Q: How does a binder grip a helical site where a hydrophobic patch runs into a strongly acidic stretch? The target is a zinc-binding protein from Veillonellaceae, or possibly one domain of it.

Target: MEIGEEYERIKKLFDGVDDNQLALVDGAIAEAARLRVELDRLHEIVDKTGLVKIDPNNPLRQKELPVSRMLPKVRANYTNIIFKLAGILGRSVEDEDLGLDEYE

Starting minibinder: SLAKEIKAKFKEAAKLIKKIKRKAGELKVLMATGVDSEELQEEIDELLAEAENLKEDGFITEGEMKDLKARVAAANS

Predicted complex (target, then binder):
């Protein structure tokens, strides 16, 4: 998956959002797209290598691979950005309806 | 007084509607990105149950309740 494709997919979730809010999130959307692609690449590596290198002569002896240290960090960064984006969209939707209260 | 209690209930209903809409917007992002949404979905279910109670008492209209359920359903799709 390409970063540009993921960026456009995430950006589409914000269709109809106020231009000021959209400008504030654009950098976060781009970063989320990069992290998603990076996370997918790390998962592909893990699918082939596993999380640890196992000694074939002693299966109880294991060595953590570099991808095992990177995966939780990338996942945490991705999750944090997604929660920020979720909060922004939630507030944007909530504020959209404030004008309707004025007409009642 | 009774009038104050009724006004407070309509205020409660308006705040609950806004909260559910906000949470549905948050859910939309979590569902689309694969981030764990279980806790948020449980919270939304509880808020919808509260809204059903206010609807039964006349403080949320049938149309408002239908809109809230549609927003949550769309976020899950």
């Amino acid at each position: 998956m390409e970063i540009g494709e993921e960026y456009e997919r995430i950006k589409k979730l914000f269709d109809g959002v106020d231009d000021n809010q959209l400008a504030l999130v654009d950098g976060a959307i781009a970063e989320a797209a990069r992290l998603r692609v990076e996370l997918d690449r790390l998962h592909e590596i893990v699918d082939k290598t596993g999380l640890v290198k196992i000694d074939p002569n002693n299966p109880l002896r294991q060595k953590e691979l570099p991808v095992s240290r990177m995966l939780p960090k990338v996942r945490a960064n991705y999750t944090n950005i997604i929660f920020k984006l979720a909060g922004i969209l939630g507030r944007s939707v909530e504020d959209e309806d404030l004008g309707l209260d004025e007409y009642e | 007084s009774l009038a104050k209690e009724i006004k407070a209930k309509f205020k409660e209903a308006a705040k609950l509607i806004k909260k559910i809409k906000r949470k549905a917007g948050e859910l939309k992002v979590l569902m689309a990105t694969g981030v764990d949404s279980e806790e948020l979905q449980e919270e939304i279910d509880e808020l919808l149950a509260e809204a059903e109670n206010l609807k039964e008492d006349g403080f949320i209209t049938e149309g408002e309740m239908k809109d809230l359920k549609a927003r949550v359903a769309a976020a899950n799709s």

A: Every structure and binding effect here is a computer prediction, not a measurement. Initially, binder Val29 and Leu30 in helix 1 and Val35 in the following loop cover the patch, including target Ile82, Phe83 and Leu89. Binder Lys18, Lys21 and Arg22, also in helix 1, form salt bridges with target Asp101, Asp97 and Glu94, respectively. Each candidate edits the incumbent, the best binder so far.

Q: What does p.Val35Leu do?

A: Predicted binding is weaker. The longer loop residue keeps target Ile82 and Phe83 but trades Tyr78 for Thr79, and binder Thr33 loses its backbone hydrogen bond to target Tyr78. Leucine may shift the local fit.

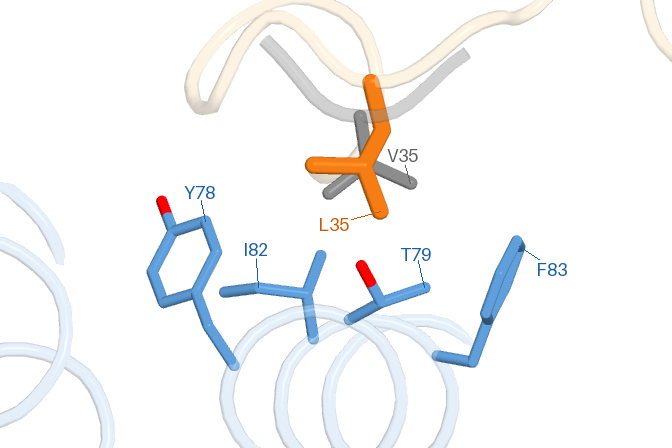
Binder edit p.Val35Leu, with the old side chain gray, the new one orange, and target Tyr78, Thr79, Ile82 and Phe83 blue. Dashes in these pictures mark polar contacts in a single prediction; a bond that most other predictions lack is treated as absent in the text.

Q: And p.Leu30Val with p.Arg71Lys?

A: A large predicted loss. Valine still meets target Phe83, while position 71, in helix 3, loses a glancing contact with target Val93. Either edit could be responsible.

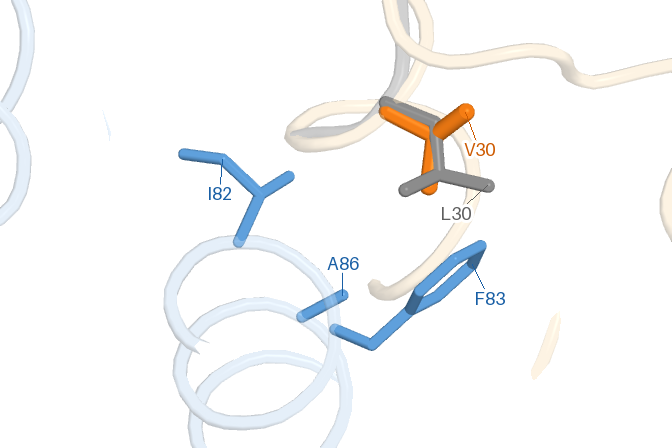
Edit p.Leu30Val beside target Ile82, Phe83 and Ala86.

Q: How about p.Lys18His?

A: It is expected to reduce affinity. Lysine lies against target Leu98 and pairs with Asp101; histidine instead touches Glu94 and Asp97 without a salt bridge. A shorter, mostly neutral side chain probably suits this acidic stretch less well.

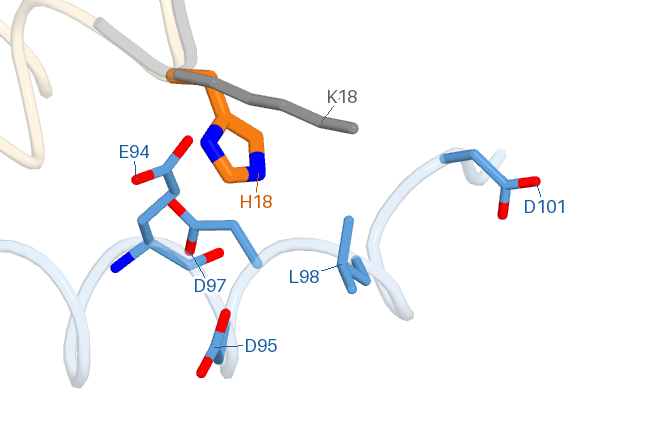
Edit p.Lys18His with target Glu94, Asp97, Leu98 and Asp101.

Q: What about p.Phe10Arg plus p.Lys19Glu?

A: The predicted effect is positive, and both edits enter the incumbent. Neither helix 1 position contacts the target consistently before or after, so the contacts leave this gain unexplained.

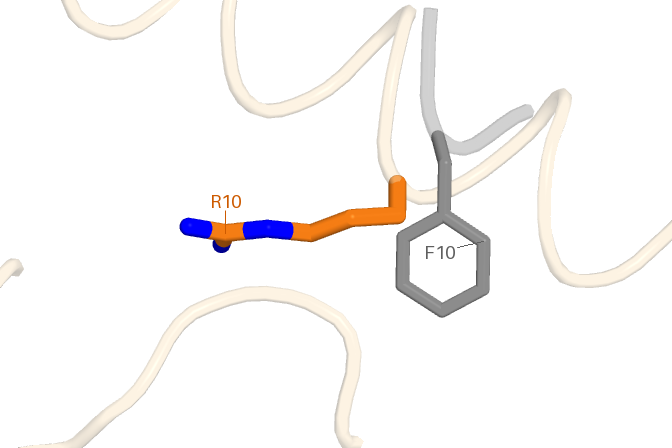
Edit p.Phe10Arg, with no target residue near enough to draw.

Q: What happens with p.Glu26Ile?

A: Predicted binding is much weaker. Both side chains rest on target Ala86 from helix 1, but binder Arg22 loses its salt bridge to target Glu94. The glutamate may help position that arginine, a helical turn away.

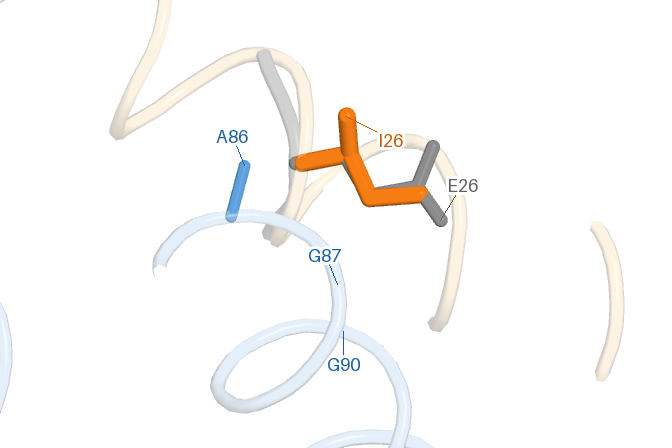
Edit p.Glu26Ile beside target Ala86, Gly87 and Gly90.

Q: And p.Arg22Lys?

A: It is predicted to destabilize the complex. Lysine still touches target Gly90 and Glu94, but the salt bridge disappears. Charge alone seems insufficient without arginine's reach and broad guanidinium group.

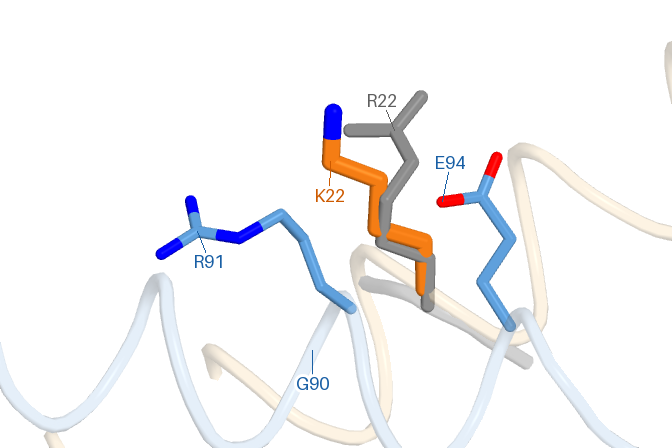
Edit p.Arg22Lys with target Gly90, Arg91 and Glu94.

Q: How does p.Lys21Gln fare?

A: It brings a predicted gain and is kept. A salt bridge to target Asp97 gives way to contact with Asp95 and a hydrogen bond to its backbone. Binder Ala14 and Ile17 now reach target Leu98, and binder Arg71 bonds to the backbone of target Val93. The acidic stretch may settle more closely against the binder.

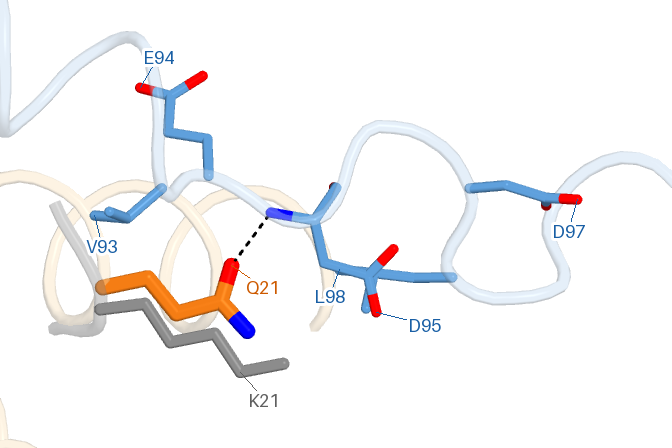
Edit p.Lys21Gln with target Val93, Asp95, Asp97 and Leu98.

Q: What of p.Lys18His together with p.Thr33Leu?

A: The predicted effect is strongly negative. In the incumbent, Lys18 touches target Glu94, Glu96 and Leu98, while Thr33, late in helix 1, meets target Ile82 and bonds through its backbone to Tyr78. The candidate has no reliably modelled binding position, so the cause stays unclear.

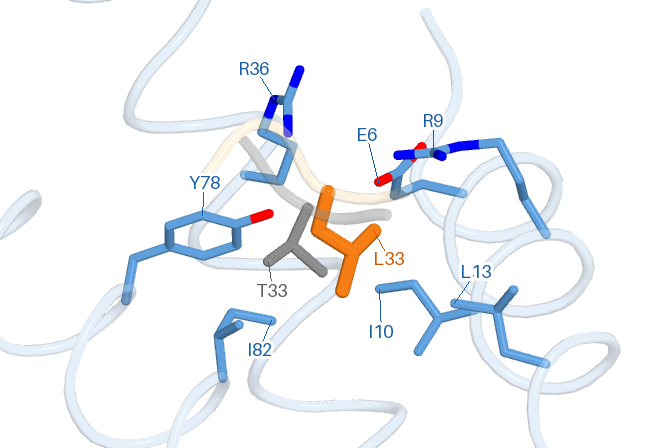
Edit p.Thr33Leu among target Arg9, Leu13, Arg36, Tyr78 and Ile82.

Q: And p.Arg10Gln with p.Glu26Gln?

A: They are expected to reduce affinity sharply. By now, binder Arg10 bonds to the backbone of target Leu98 and touches Tyr103. Gln10 does neither, and binder Ala14, Ile17 and Lys18 also lose target Leu98. Binder Gln26 retains target Ala86 but lacks glutamate's charge, so both edits may matter.

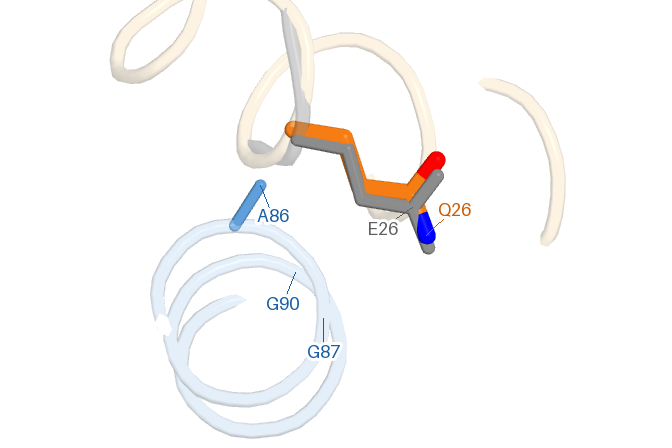
Edit p.Glu26Gln near target Ala86, Gly87 and Gly90.

Q: What if p.Val35Leu accompanies p.Arg71Met?

A: The predicted loss is large. Leucine adds target Tyr78 and Thr79 to its contacts, while methionine touches target Val93 without arginine's hydrogen bond. Binder Gln21 loses its bond to target Asp95, and binder Ala14 and Ile17 leave target Leu98. Extra contact at the loop apparently cannot compensate.

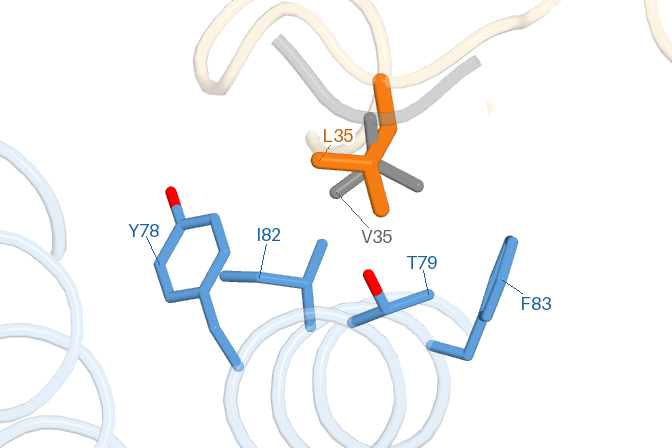
Edit p.Val35Leu against target Tyr78, Thr79, Ile82 and Phe83.

Q: How does p.Glu26Ile behave in this incumbent?

A: Again, predicted binding is far weaker. Glutamate sits against target Ala86, but the isoleucine candidate cannot be placed with confidence, leaving no new contacts to interpret.

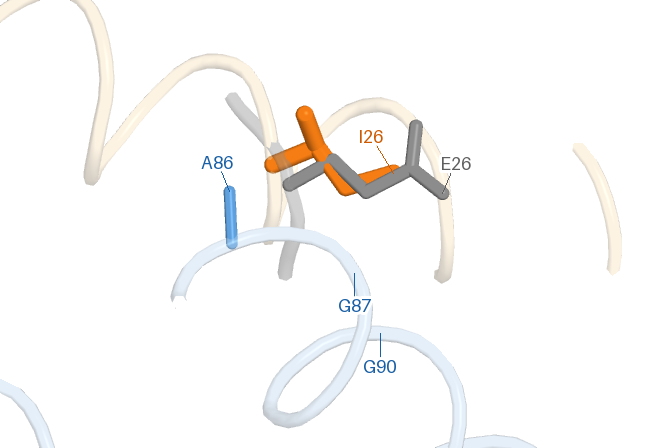
Edit p.Glu26Ile with target Ala86, Gly87 and Gly90.

Q: What about p.Gly25Val and p.Leu30Thr?

A: The pair is predicted to destabilize the complex greatly. In helix 1, valine presses on target Leu89, Gly90 and Val93, which glycine only grazes; threonine retains target Phe83. Binder Glu26 gains target Gly87, and binder Thr33 a backbone bond to target Arg36, but binder Ala14 and Gln21 lose target Leu98 and Asp95, respectively. Crowding at 25 or polarity at 30 could be the cause.

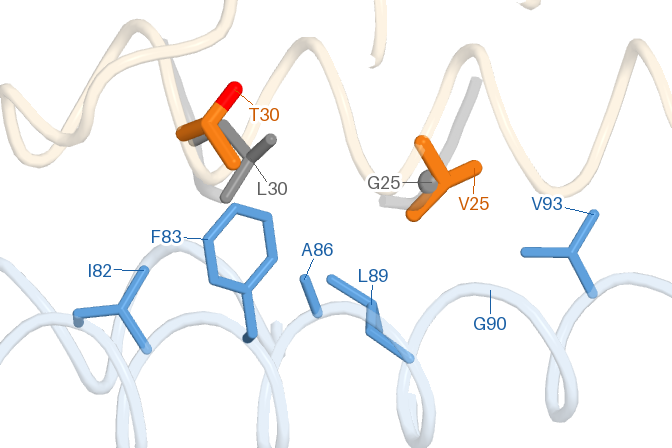
Edits p.Gly25Val and p.Leu30Thr with target Phe83, Leu89, Gly90 and Val93.

Q: And p.Gln21Leu plus p.Arg71Ala?

A: A large predicted loss. Neither new side chain can hydrogen bond, so the links to the target backbone at Asp95 and Val93 vanish, which plausibly contributes. Leucine meets target Asp97 instead. Binder Lys18 regains its salt bridge to target Asp101, but it, Ala14 and Ile17 all lose target Leu98.

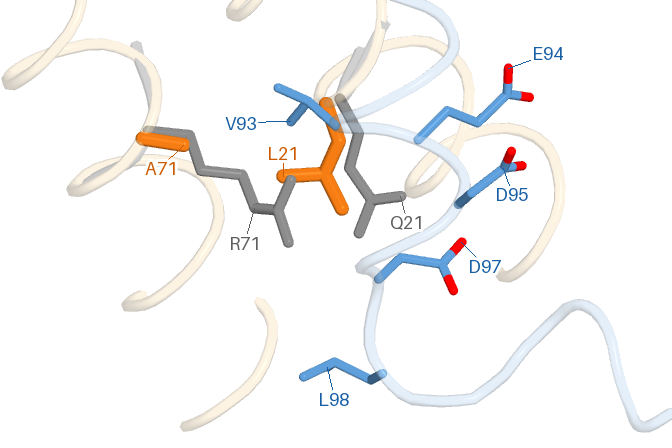
Edits p.Gln21Leu and p.Arg71Ala with target Val93, Asp95, Asp97 and Leu98.

Q: What comes of p.Ala14Lys with p.Asp67Thr?

A: They are expected to enhance affinity, and both are carried forward. Position 14, in helix 1, gives up target Leu98 and Leu100; position 67, in helix 3, has no lasting contact either way. Binder Lys18 and Arg71 gain salt bridges to target Asp95 and Glu96, respectively, while binder Gln21 and Arg71 lose their bonds to the target backbone. Both edits make the binder more positive, which may suit the acidic stretch, but neither can be credited alone.

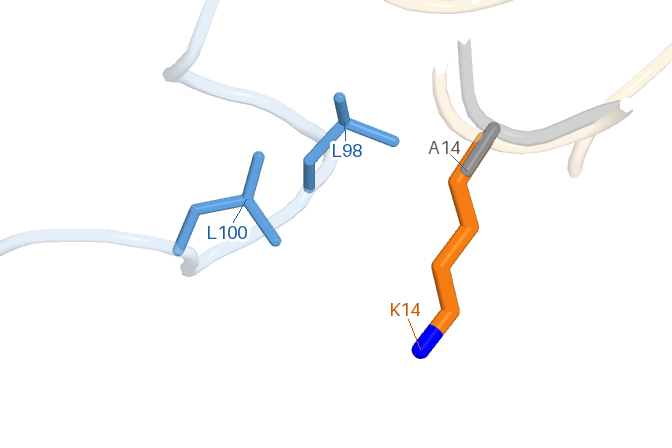
Edit p.Ala14Lys near target Leu98 and Leu100.

Q: How about p.Lys18Arg with p.Val29Ala?

A: The predicted effect is strongly negative. The incumbent's Lys18 pairs with target Asp95, and its Val29 nestles against target Leu85, Ala86 and Leu89. Alanine might underfill that patch, but the candidate's placement is uncertain and the arginine may contribute too.

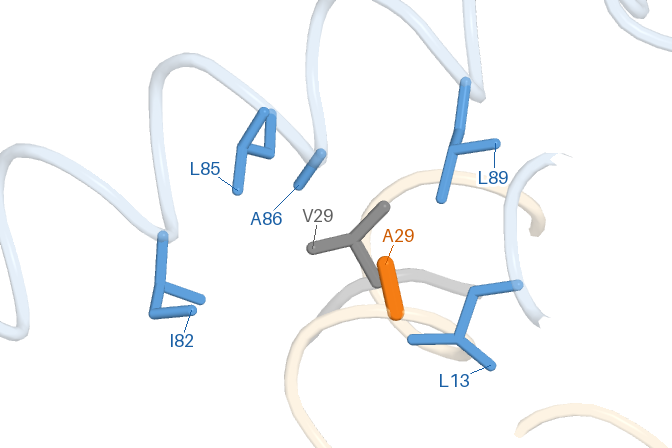
Edit p.Val29Ala among target Leu85, Ala86 and Leu89.

Q: And p.Arg22His with p.Gly25Leu?

A: Predicted binding is much weaker. Histidine bonds to the backbone of target Gly90 but abandons Glu94, while leucine leans on target Val93. Binder Glu26 gains target Gly87, yet binder Gln21 loses target Glu94 and binder Lys28 loses target Leu13. Lost charge and added bulk may both unseat the helix.

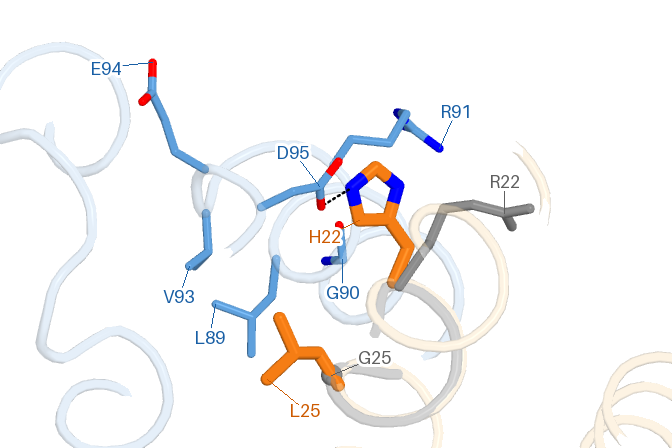
Edits p.Arg22His and p.Gly25Leu with target Leu89, Gly90, Val93 and Glu94.

Q: Which design is best overall?

A: The one carrying p.Phe10Arg, p.Ala14Lys, p.Lys19Glu, p.Lys21Gln and p.Asp67Thr. Its predicted binding is far stronger than the starting design's, and its interface is confidently modelled.

Final sequence: SLAKEIKAKRKEAKKLIKEIQRKAGELKVLMATGVDSEELQEEIDELLAEAENLKEDGFITEGEMKTLKARVAAANS

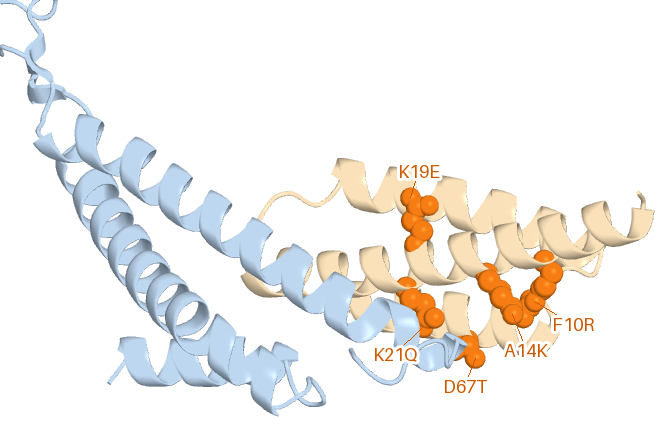
The final complex, with the target pale blue, the binder pale orange and the side chains that differ from the start as orange spheres.

Q: What does this target want from a binder?

A: At the hydrophobic patch, the predictions favor retaining the binder's nonpolar Val29, Leu30 and compact Val35, flanked by backbone-mediated hydrogen bonds involving Lys28, Ala32 and Thr33. Along the acidic stretch, they favor long, positive side chains at binder Lys18, Arg22 and Arg71, neutral, polar glutamine at 21, and Ile17 against target Leu98. They also favor keeping binder Glu26. They disfavor histidine at 18, lysine at 22, isoleucine at 26 and leucine at 35. Bulk at 25 and smaller residues at 29 or 30 also look best avoided, though that evidence comes only from paired edits.